User: The target is a ferredoxin from Actinomycetes, one of the small iron-sulfur proteins that carry electrons. The binder is a 90-residue minibinder.
Target sequence: MTYVIAEPCIDVLDRACVEECPVDCIYEGGRALYIHPDECVDCGACEPVCPVEAIFYEDDLPERWSVFTDDNARFFAEPLPGAAAPLGSPGGAAKVGRLAVDTPLVAGHPRPTTLTGEGT
Starting binder: SAERLRIFIAVARERTGEFRPKASKKARELFKRVFRKVFRLLMSGRLTMESLEEVLRAEGDSPDMRVVREMFVEAIEEFFRRLEEWRRRQ

This is the structural model for those sequences.
């Protein structure tokens, strides 16, 4: 089992959860954070500190966001854009830093209206 | 206390960063089970070398568990050393 970061994290990336993770298994992509499902130890320390309530125990993940279980895992198991090989299990997010790329699911997520209000 | 948790996190990150890349799949599974129990003990104020030993003993004595045991004993001893040092400086 694991904790899962779901849709509310996209384009927020608060990072409070990163500081609470005792095994450093929360990795930064471009638009979202991703929990490594095999590095996660199910301690739950990350969940209550997220200001947008984006983090759930896998069994508690709302059905509308069920795709994020596999999507968090895909970040590590499949080659990311521009990479020849999957990230795998580095053993800590600090070892890799911000990766500035996302899974196809997150990358395709609609972006909010720009701060300049360009529609008027 | 907040500082006790921060010291634990620092020690945990150092030790898991060294342990996980070298560990077998079975050792990583055992590590995950033990860590969850140890973390619960920490958060409830019940973590001691004795309660750690109870957690470790419950998982048996396989070769993979011997590797996990060595790491946890070392890590929790280091945690208590740092915690004691911090308390002396307050």
């Amino acid at each position: 089992m694991t904790y899962v970061i779901a849709e509310p994290c996209i384009d927020v990336l608060d990072r409070a959860c990163v500081e609470e993770c005792p095994v450093d298994c929360i990795y930064e992509g471009g638009r979202a954070l991703y929990i490594h499902p095999d590095e996660c130890v199910d301690c739950g320390a990350c969940e209550p500190v997220c200001p947008v309530e984006a983090i759930f125990y896998e069994d508690d993940l709302p059905e509308r966001w069920s795709v994020f279980t596999d999507d968090n895992a895909r970040f590590f198991a499949e080659p990311l854009p521009g990479a020849a090989a999957p990230l795998g299990s580095p053993g800590g997010a600090a070892k890799v830093g911000r990766l500035a790329v996302d899974t196809p699911l997150v990358a395709g997520h609609p972006r909010p209206t720009t701060l300049t209000g360009e529609g008027t | 206390s907040a500082e006790r948790l921060r010291i634990f996190i620092a020690v945990a990150r150092e030790r898991t960063g060294e342990f996980r890349p070298k560990a077998s799949k079975k050792a990583r599974e055992l590590f995950k089970r033990v860590f969850r129990k140890v973390f619960r003990l920490l958060m409830s104020g019940r973590l001691t070398m004795e309660s750690l030993e109870e957690v470790l003993r419950a998982e048996g004595d396989s070769p993979d568990m011997r590797v996990v045991r060595e790491m946890f004993v070392e890590a929790i001893e280091e945690f208590f050393r740092r915690l004691e040092e911090w308390r002396r400086r307050q």
Where on the target does the binder sit?

Expert: On a patch built mostly from loops: Cys21 to Asp24, Pro37 to Cys43, Ala45, and Ser89 to Gly91. Val18, Glu19, Glu20 and Lys95 add helical edges. The patch mixes greasy spots, such as Pro22, Val23 and Val41, with acids, such as Glu20, Asp24, Glu39 and Asp42. The binder covers it with helices 1 and 2. Every verdict on binding here comes from a computed estimate of the interface, and the structures are modelled too; nothing was measured.

User: Start with helix 1, where the binder's Ala12 rests against the target's Pro22. What would you expect if A12S were applied?

Expert: Expect stronger binding, probably; the prediction improves, and Ser12 joins the incumbent. It stays against Pro22 and its side chain adds a hydrogen bond to that residue's backbone. A small polar group likely suits this tight spot.

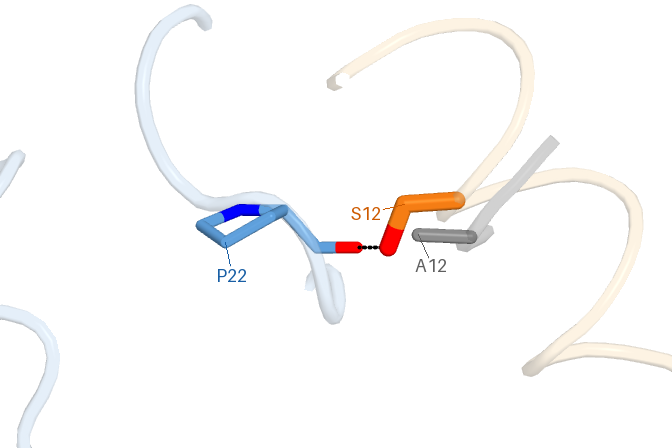
A12S in close-up, with the old side chain in gray, the new one in orange and the target's Pro22 in blue. In every panel, a dashed line is a polar contact in that particular model; the text goes by what most predictions agree on, which may be fewer bonds.

User: One turn along, Arg13 hydrogen-bonds to the backbone of Val18 and Cys21 and lies against Pro22 and Asp24. Which direction does binding move with R13Q?

Expert: Downward, by the prediction, so Arg13 stays. Gln13 keeps the bond to Cys21's backbone and gains a backbone-to-backbone one with Pro22, but loses Val18 and Asp24. Elsewhere, Lys32 drops its salt bridge with Asp42. Losing a positive charge beside acids probably hurts.

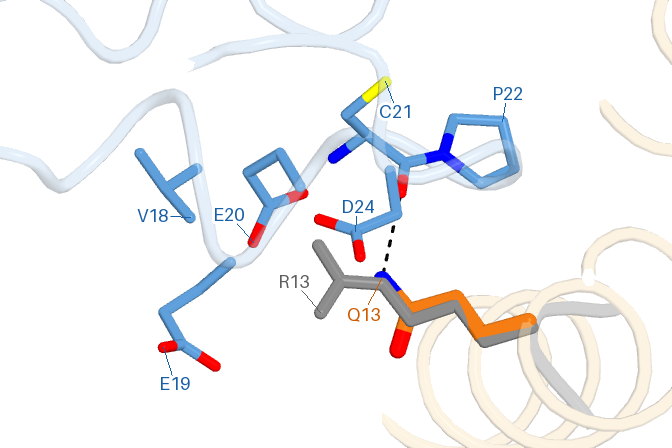
R13Q in close-up, with target residues Val18, Glu19, Glu20, Cys21, Pro22 and Asp24.

User: Now helix 2. Lys32 reaches the backbone of Met1 and Cys40, touches Val41 and pairs with Asp42. If K32W were adopted, would it be worth keeping?

Expert: No, predicted binding declines sharply with it, and the incumbent keeps Lys32. The model can't place this variant reliably, so there are no new contacts to read. Tryptophan has no charge to offer Asp42, which may be part of the problem.

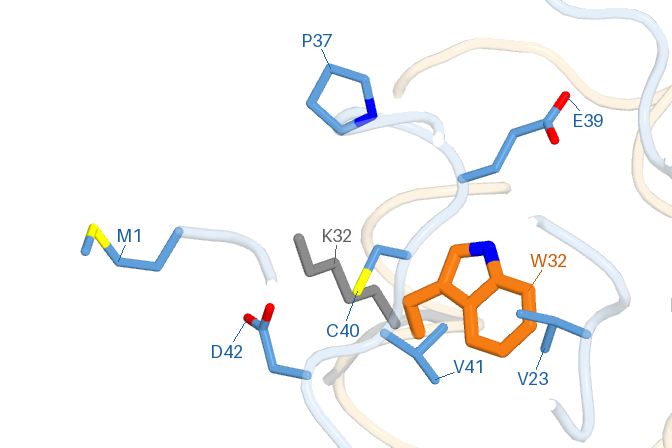
K32W laid onto the earlier design's pose, near target residues Val23, Glu39, Cys40, Val41 and Asp42.

User: Same lysine, same contacts, but with proline instead. Is K32P an upgrade over the incumbent?

Expert: No, it's a large downgrade in the prediction, and Lys32 stays again. This variant has no trustworthy placement either. Proline also lacks the charge, and it tends to disrupt a helix, so the damage may go beyond the lost contacts.

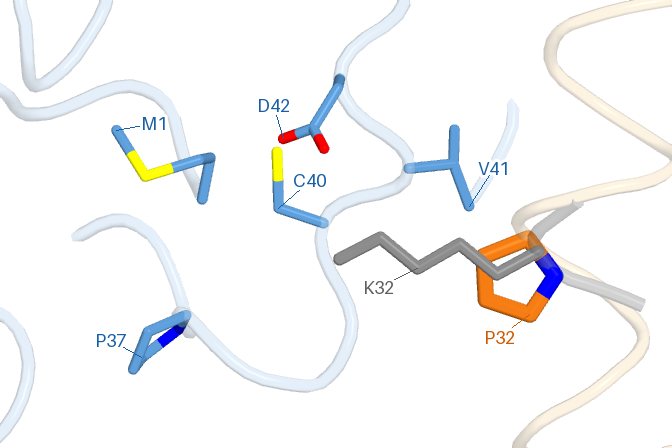
K32P laid onto the earlier design's pose, near target residues Met1, Pro37, Cys40, Val41 and Asp42.

User: Back to Arg13, still bonded to Val18 and Cys21 and lying against Pro22 and Asp24. I need a binder at least as good as the incumbent. Does R13E clear that bar?

Expert: No, it is predicted to fall far short, and Arg13 remains. The model finds no dependable pose for it. Glutamate reverses the charge next to the target's own acids, so repulsion is the likely reason.

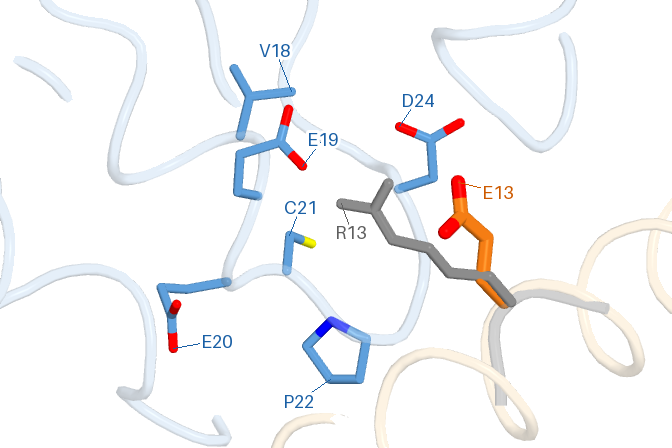
R13E laid onto the earlier design's pose, near target residues Glu19, Glu20, Cys21, Pro22 and Asp24.

User: Phe35, on helix 2, lies over Pro22, Val23 and Val41. What would you expect from F35H?

Expert: Expect much weaker binding, on the prediction; Phe35 is kept. The variant's placement is too uncertain to give contacts. Histidine is aromatic but smaller and more polar, probably a poor match for such a greasy trio.

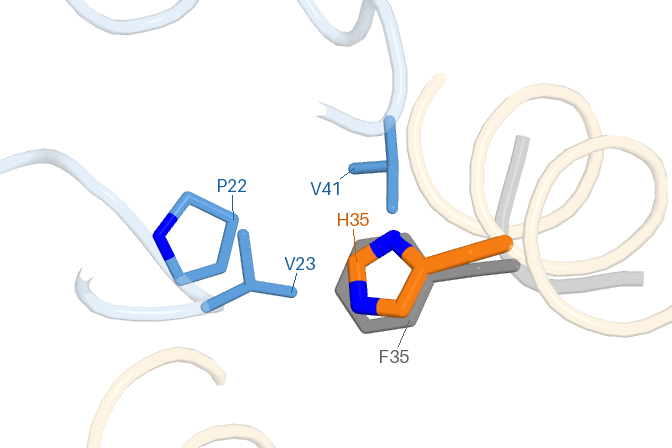
F35H in close-up, with target residues Pro22, Val23 and Val41.

User: Its neighbor Phe31 touches only Val23. Which direction does binding move with F31I?

Expert: Steeply downward, as predicted, so the mutation is dropped. Ile31 holds no lasting contact with the target. Phe35 also lets go of Val23, and Lys32 trades its salt bridge with Asp42 for a bond to Pro37's backbone, while Phe39 gains Ala45. The smaller side chain probably can't fill phenylalanine's place.

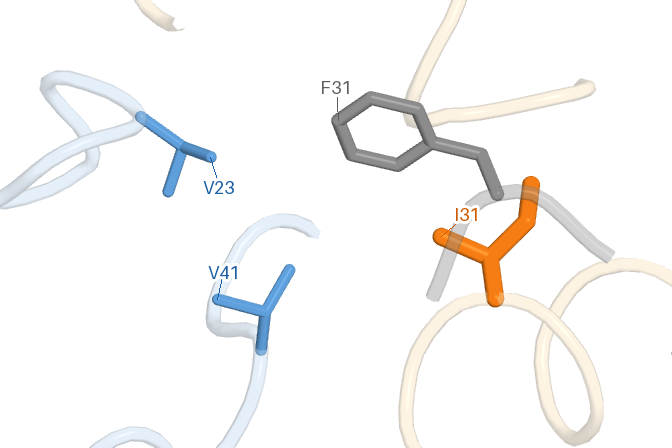
F31I in close-up, with target residues Val23 and Val41.

User: Near the start of helix 1, Leu5 only grazes Glu20. If L5Y were adopted, would it be worth keeping?

Expert: Yes, predicted binding improves greatly with it, and Tyr5 joins Ser12 in the incumbent. The tyrosine side chain hydrogen-bonds to Glu20's backbone, which leucine cannot do. Arg36 also settles on Val41 and Phe39 on Pro22, so the new bond may not account for the whole gain.

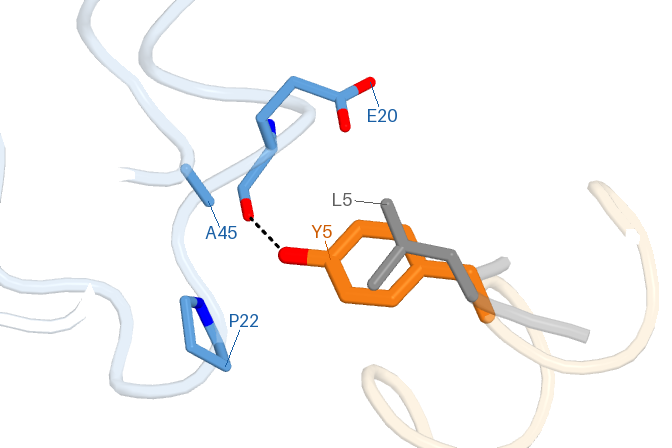
L5Y in close-up, with target residues Glu20, Pro22 and Ala45.

User: Arg36 now lies against Val41 and Asp42. Is R36Y an upgrade over the incumbent?

Expert: No, the prediction makes it a large downgrade, and Arg36 stays. Tyr36 manages only a faint touch on Pro22. Giving up a positive charge near Asp42 is a plausible cause.

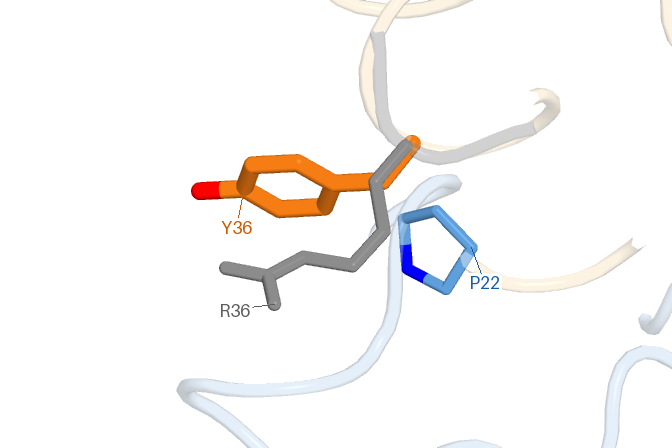
R36Y in its own pose with the old binder laid over it, near the target's Pro22.

User: Phe35 still covers Pro22, Val23 and Val41. Does F35L, which at least stays greasy, match the incumbent or better?

Expert: No, it falls well short in the prediction, and Phe35 is retained. Leu35 keeps only Val41. Tyr5 gains a bond to Glu20, but Ile9 leaves Glu20, Arg20 loses Val23's backbone and Lys32 loses Met1's. Leucine is greasy but lacks the broad ring, which probably matters here.

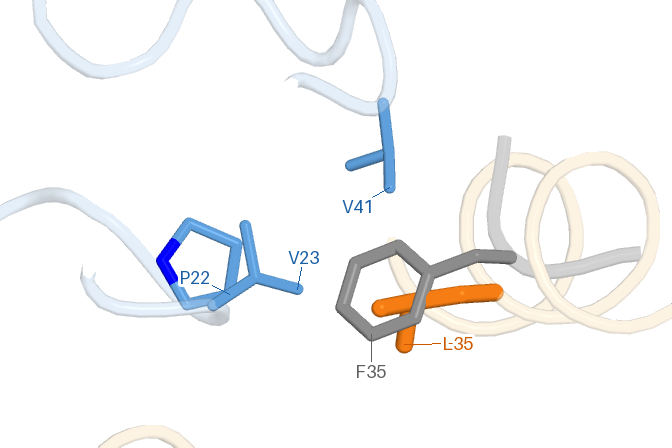
F35L in close-up, with target residues Pro22, Val23 and Val41.

User: Ser12 sits against Pro22 and bonds to its backbone. What would you expect if S12D were applied?

Expert: Expect much weaker binding, likely; Ser12 stays. No confident placement emerges, so the contacts can't explain the drop. Aspartate is not much larger than serine, so its negative charge, close to an acidic stretch of target, is the likelier culprit.

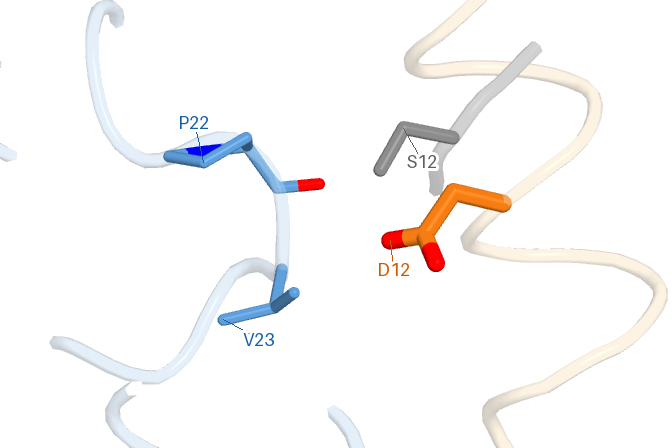
S12D in close-up, with target residues Pro22 and Val23.

User: Phe39, further along helix 2, touches Pro22 and Cys43. Which direction does binding move with F39I?

Expert: Downward, the prediction says, so Phe39 stays. The contacts don't show why: Ile39 still meets Pro22 and Cys43, Phe8 adds a touch on Pro22, and the binder's Pro21 reaches Gly91. Losing the aromatic ring may cost something that a contact list misses.

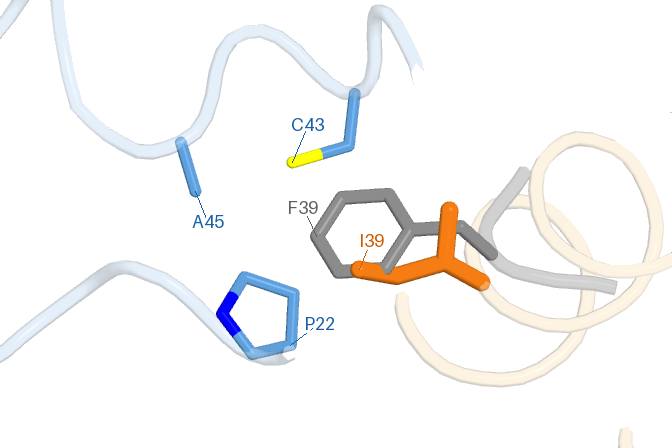
F39I in close-up, with target residues Pro22, Cys43 and Ala45.

User: Thr16, on helix 1, rests on Val23. Would T16L be worth keeping?

Expert: No, predicted binding declines with it, and Thr16 remains. Leu16 finds no stable contact. Gly17 loses its backbone bond to Lys95 and Arg20 its bond to Glu39's backbone, though Arg36 gains a salt bridge with Asp42. The bulkier side chain may simply fit badly.

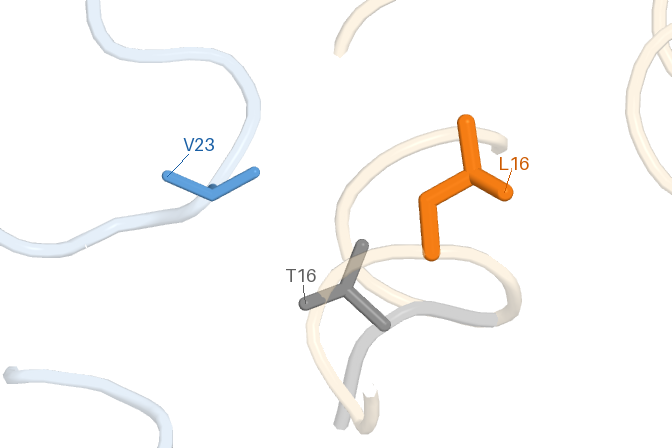
T16L in close-up, with the target's Val23.

User: Back at position 12, where Ser12 has its contact and bond with Pro22. Is S12W an upgrade?

Expert: No, it's predicted to be a large downgrade, and Ser12 stays. The pose is again unreliable. Tryptophan is far bigger than serine, so crowding against Pro22 is the simplest guess.

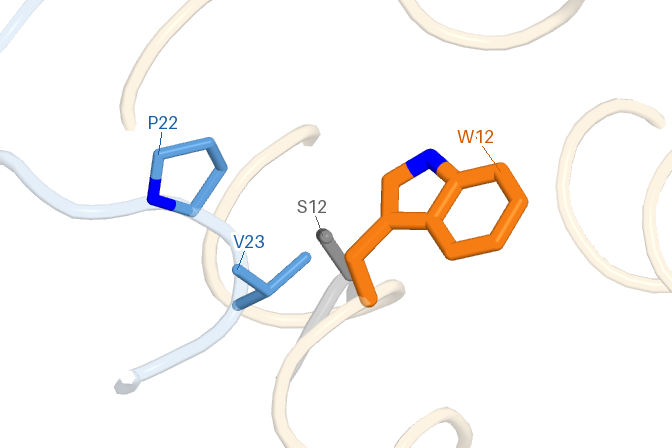
S12W in close-up, with target residues Pro22 and Val23.

User: At the far end of helix 1, Arg20 lies on Glu39 and Gly91 and bonds to the backbone of Val23, Glu39 and Gly91. Does R20W clear the incumbent's bar?

Expert: Yes, and the prediction puts it far above. Trp20 joins the incumbent. It covers Asp38, Glu39 and Gly91 and hydrogen-bonds to Ser89. Lys32 shifts from Met1 and Asp42 to Asp38, Arg36 picks up the salt bridge with Asp42, and Ser12 loses its packing on Pro22. The broad aromatic surface probably helps, though the rearrangement may share the credit.

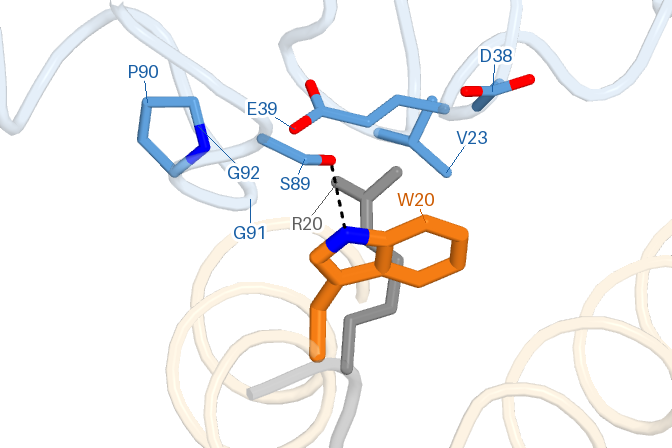
R20W in close-up, with target residues Val23, Asp38, Glu39, Ser89, Pro90 and Gly91.

User: Trp20 now has Asp38, Glu39, Gly91 and the bond to Ser89. What would you expect from a smaller aromatic, W20F?

Expert: Expect weaker binding, by the prediction; Trp20 stays. Phe20 touches Val23, Glu39 and Gly91 but misses Asp38 and Ser89. Arg13 gains Val23 and the binder's Pro21 gains Pro90 and Gly91, while Phe31 leaves Val23 and Phe39 leaves Pro22. Phenylalanine is smaller and its side chain can't hydrogen-bond, which fits the loss.

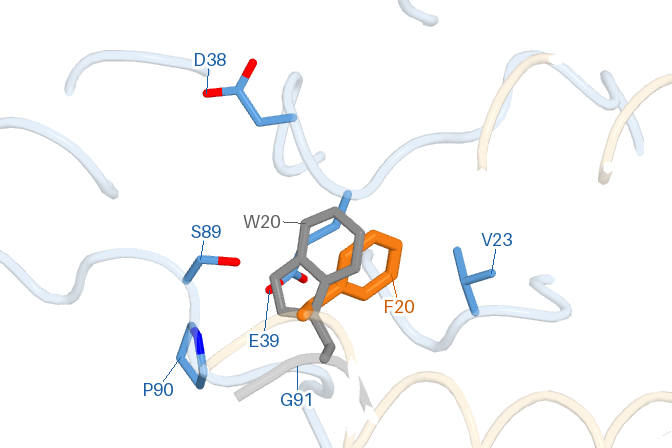
W20F in close-up, with target residues Val23, Asp38, Glu39, Ser89, Pro90 and Gly91.

User: Arg6 bonds to Glu19's backbone and forms a salt bridge with Glu20. Which direction does binding move with R6K?

Expert: Nowhere; the prediction stays about flat, and the incumbent keeps Arg6. Lys6 shows no stable contact, so the contacts alone would have suggested a loss. The retained positive charge may compensate.

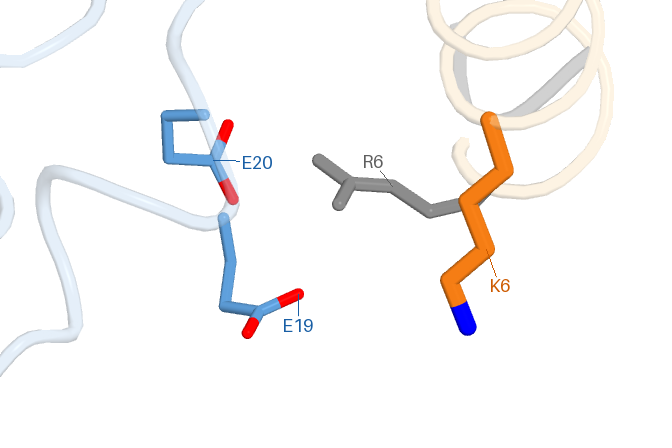
R6K in close-up, with target residues Glu19 and Glu20.

User: Which design is the incumbent after all these rounds?

Expert: The one carrying A12S, L5Y and R20W, predicted to bind far better than the starting design.
Final binder: SAERYRIFIAVSRERTGEFWPKASKKARELFKRVFRKVFRLLMSGRLTMESLEEVLRAEGDSPDMRVVREMFVEAIEEFFRRLEEWRRRQ

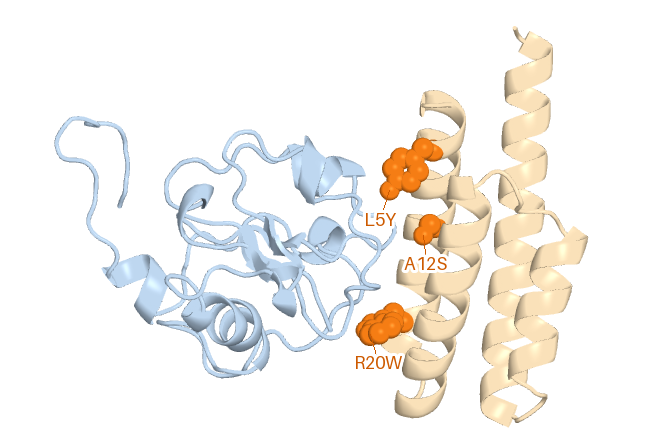
The whole final complex, with the target in pale blue, the binder in pale orange and the side chains that differ from the start as orange spheres.

User: So what does this target want from a binder?

Expert: The predictions favor aromatic side chains over its greasy surface. Phe35 matters most clearly, since both histidine and leucine do far worse; Phe31 and Phe39 each beat isoleucine. At position 20 they favor tryptophan over both arginine and phenylalanine, beside Asp38, Glu39, Ser89 and Gly91.

Around the acids, they favor positive charge. Arg13 outdoes glutamine and, by more, glutamate. Lys32 and Arg36 serve the Asp42 side, though only uncharged replacements were tried there. At position 6, arginine and lysine come out level.

Near Pro22, position 12 wants something small and uncharged: serine beats alanine, while aspartate and tryptophan fail badly in the predictions. Position 5 favors tyrosine, which can bond to Glu20's backbone, and position 16 favors threonine over bulkier leucine. What to avoid, then, is negative charge at positions 12 and 13, bulk at 12 and probably 16, proline at 32, and trimming the aromatics. The reasons remain inferences, especially where several contacts shifted at once.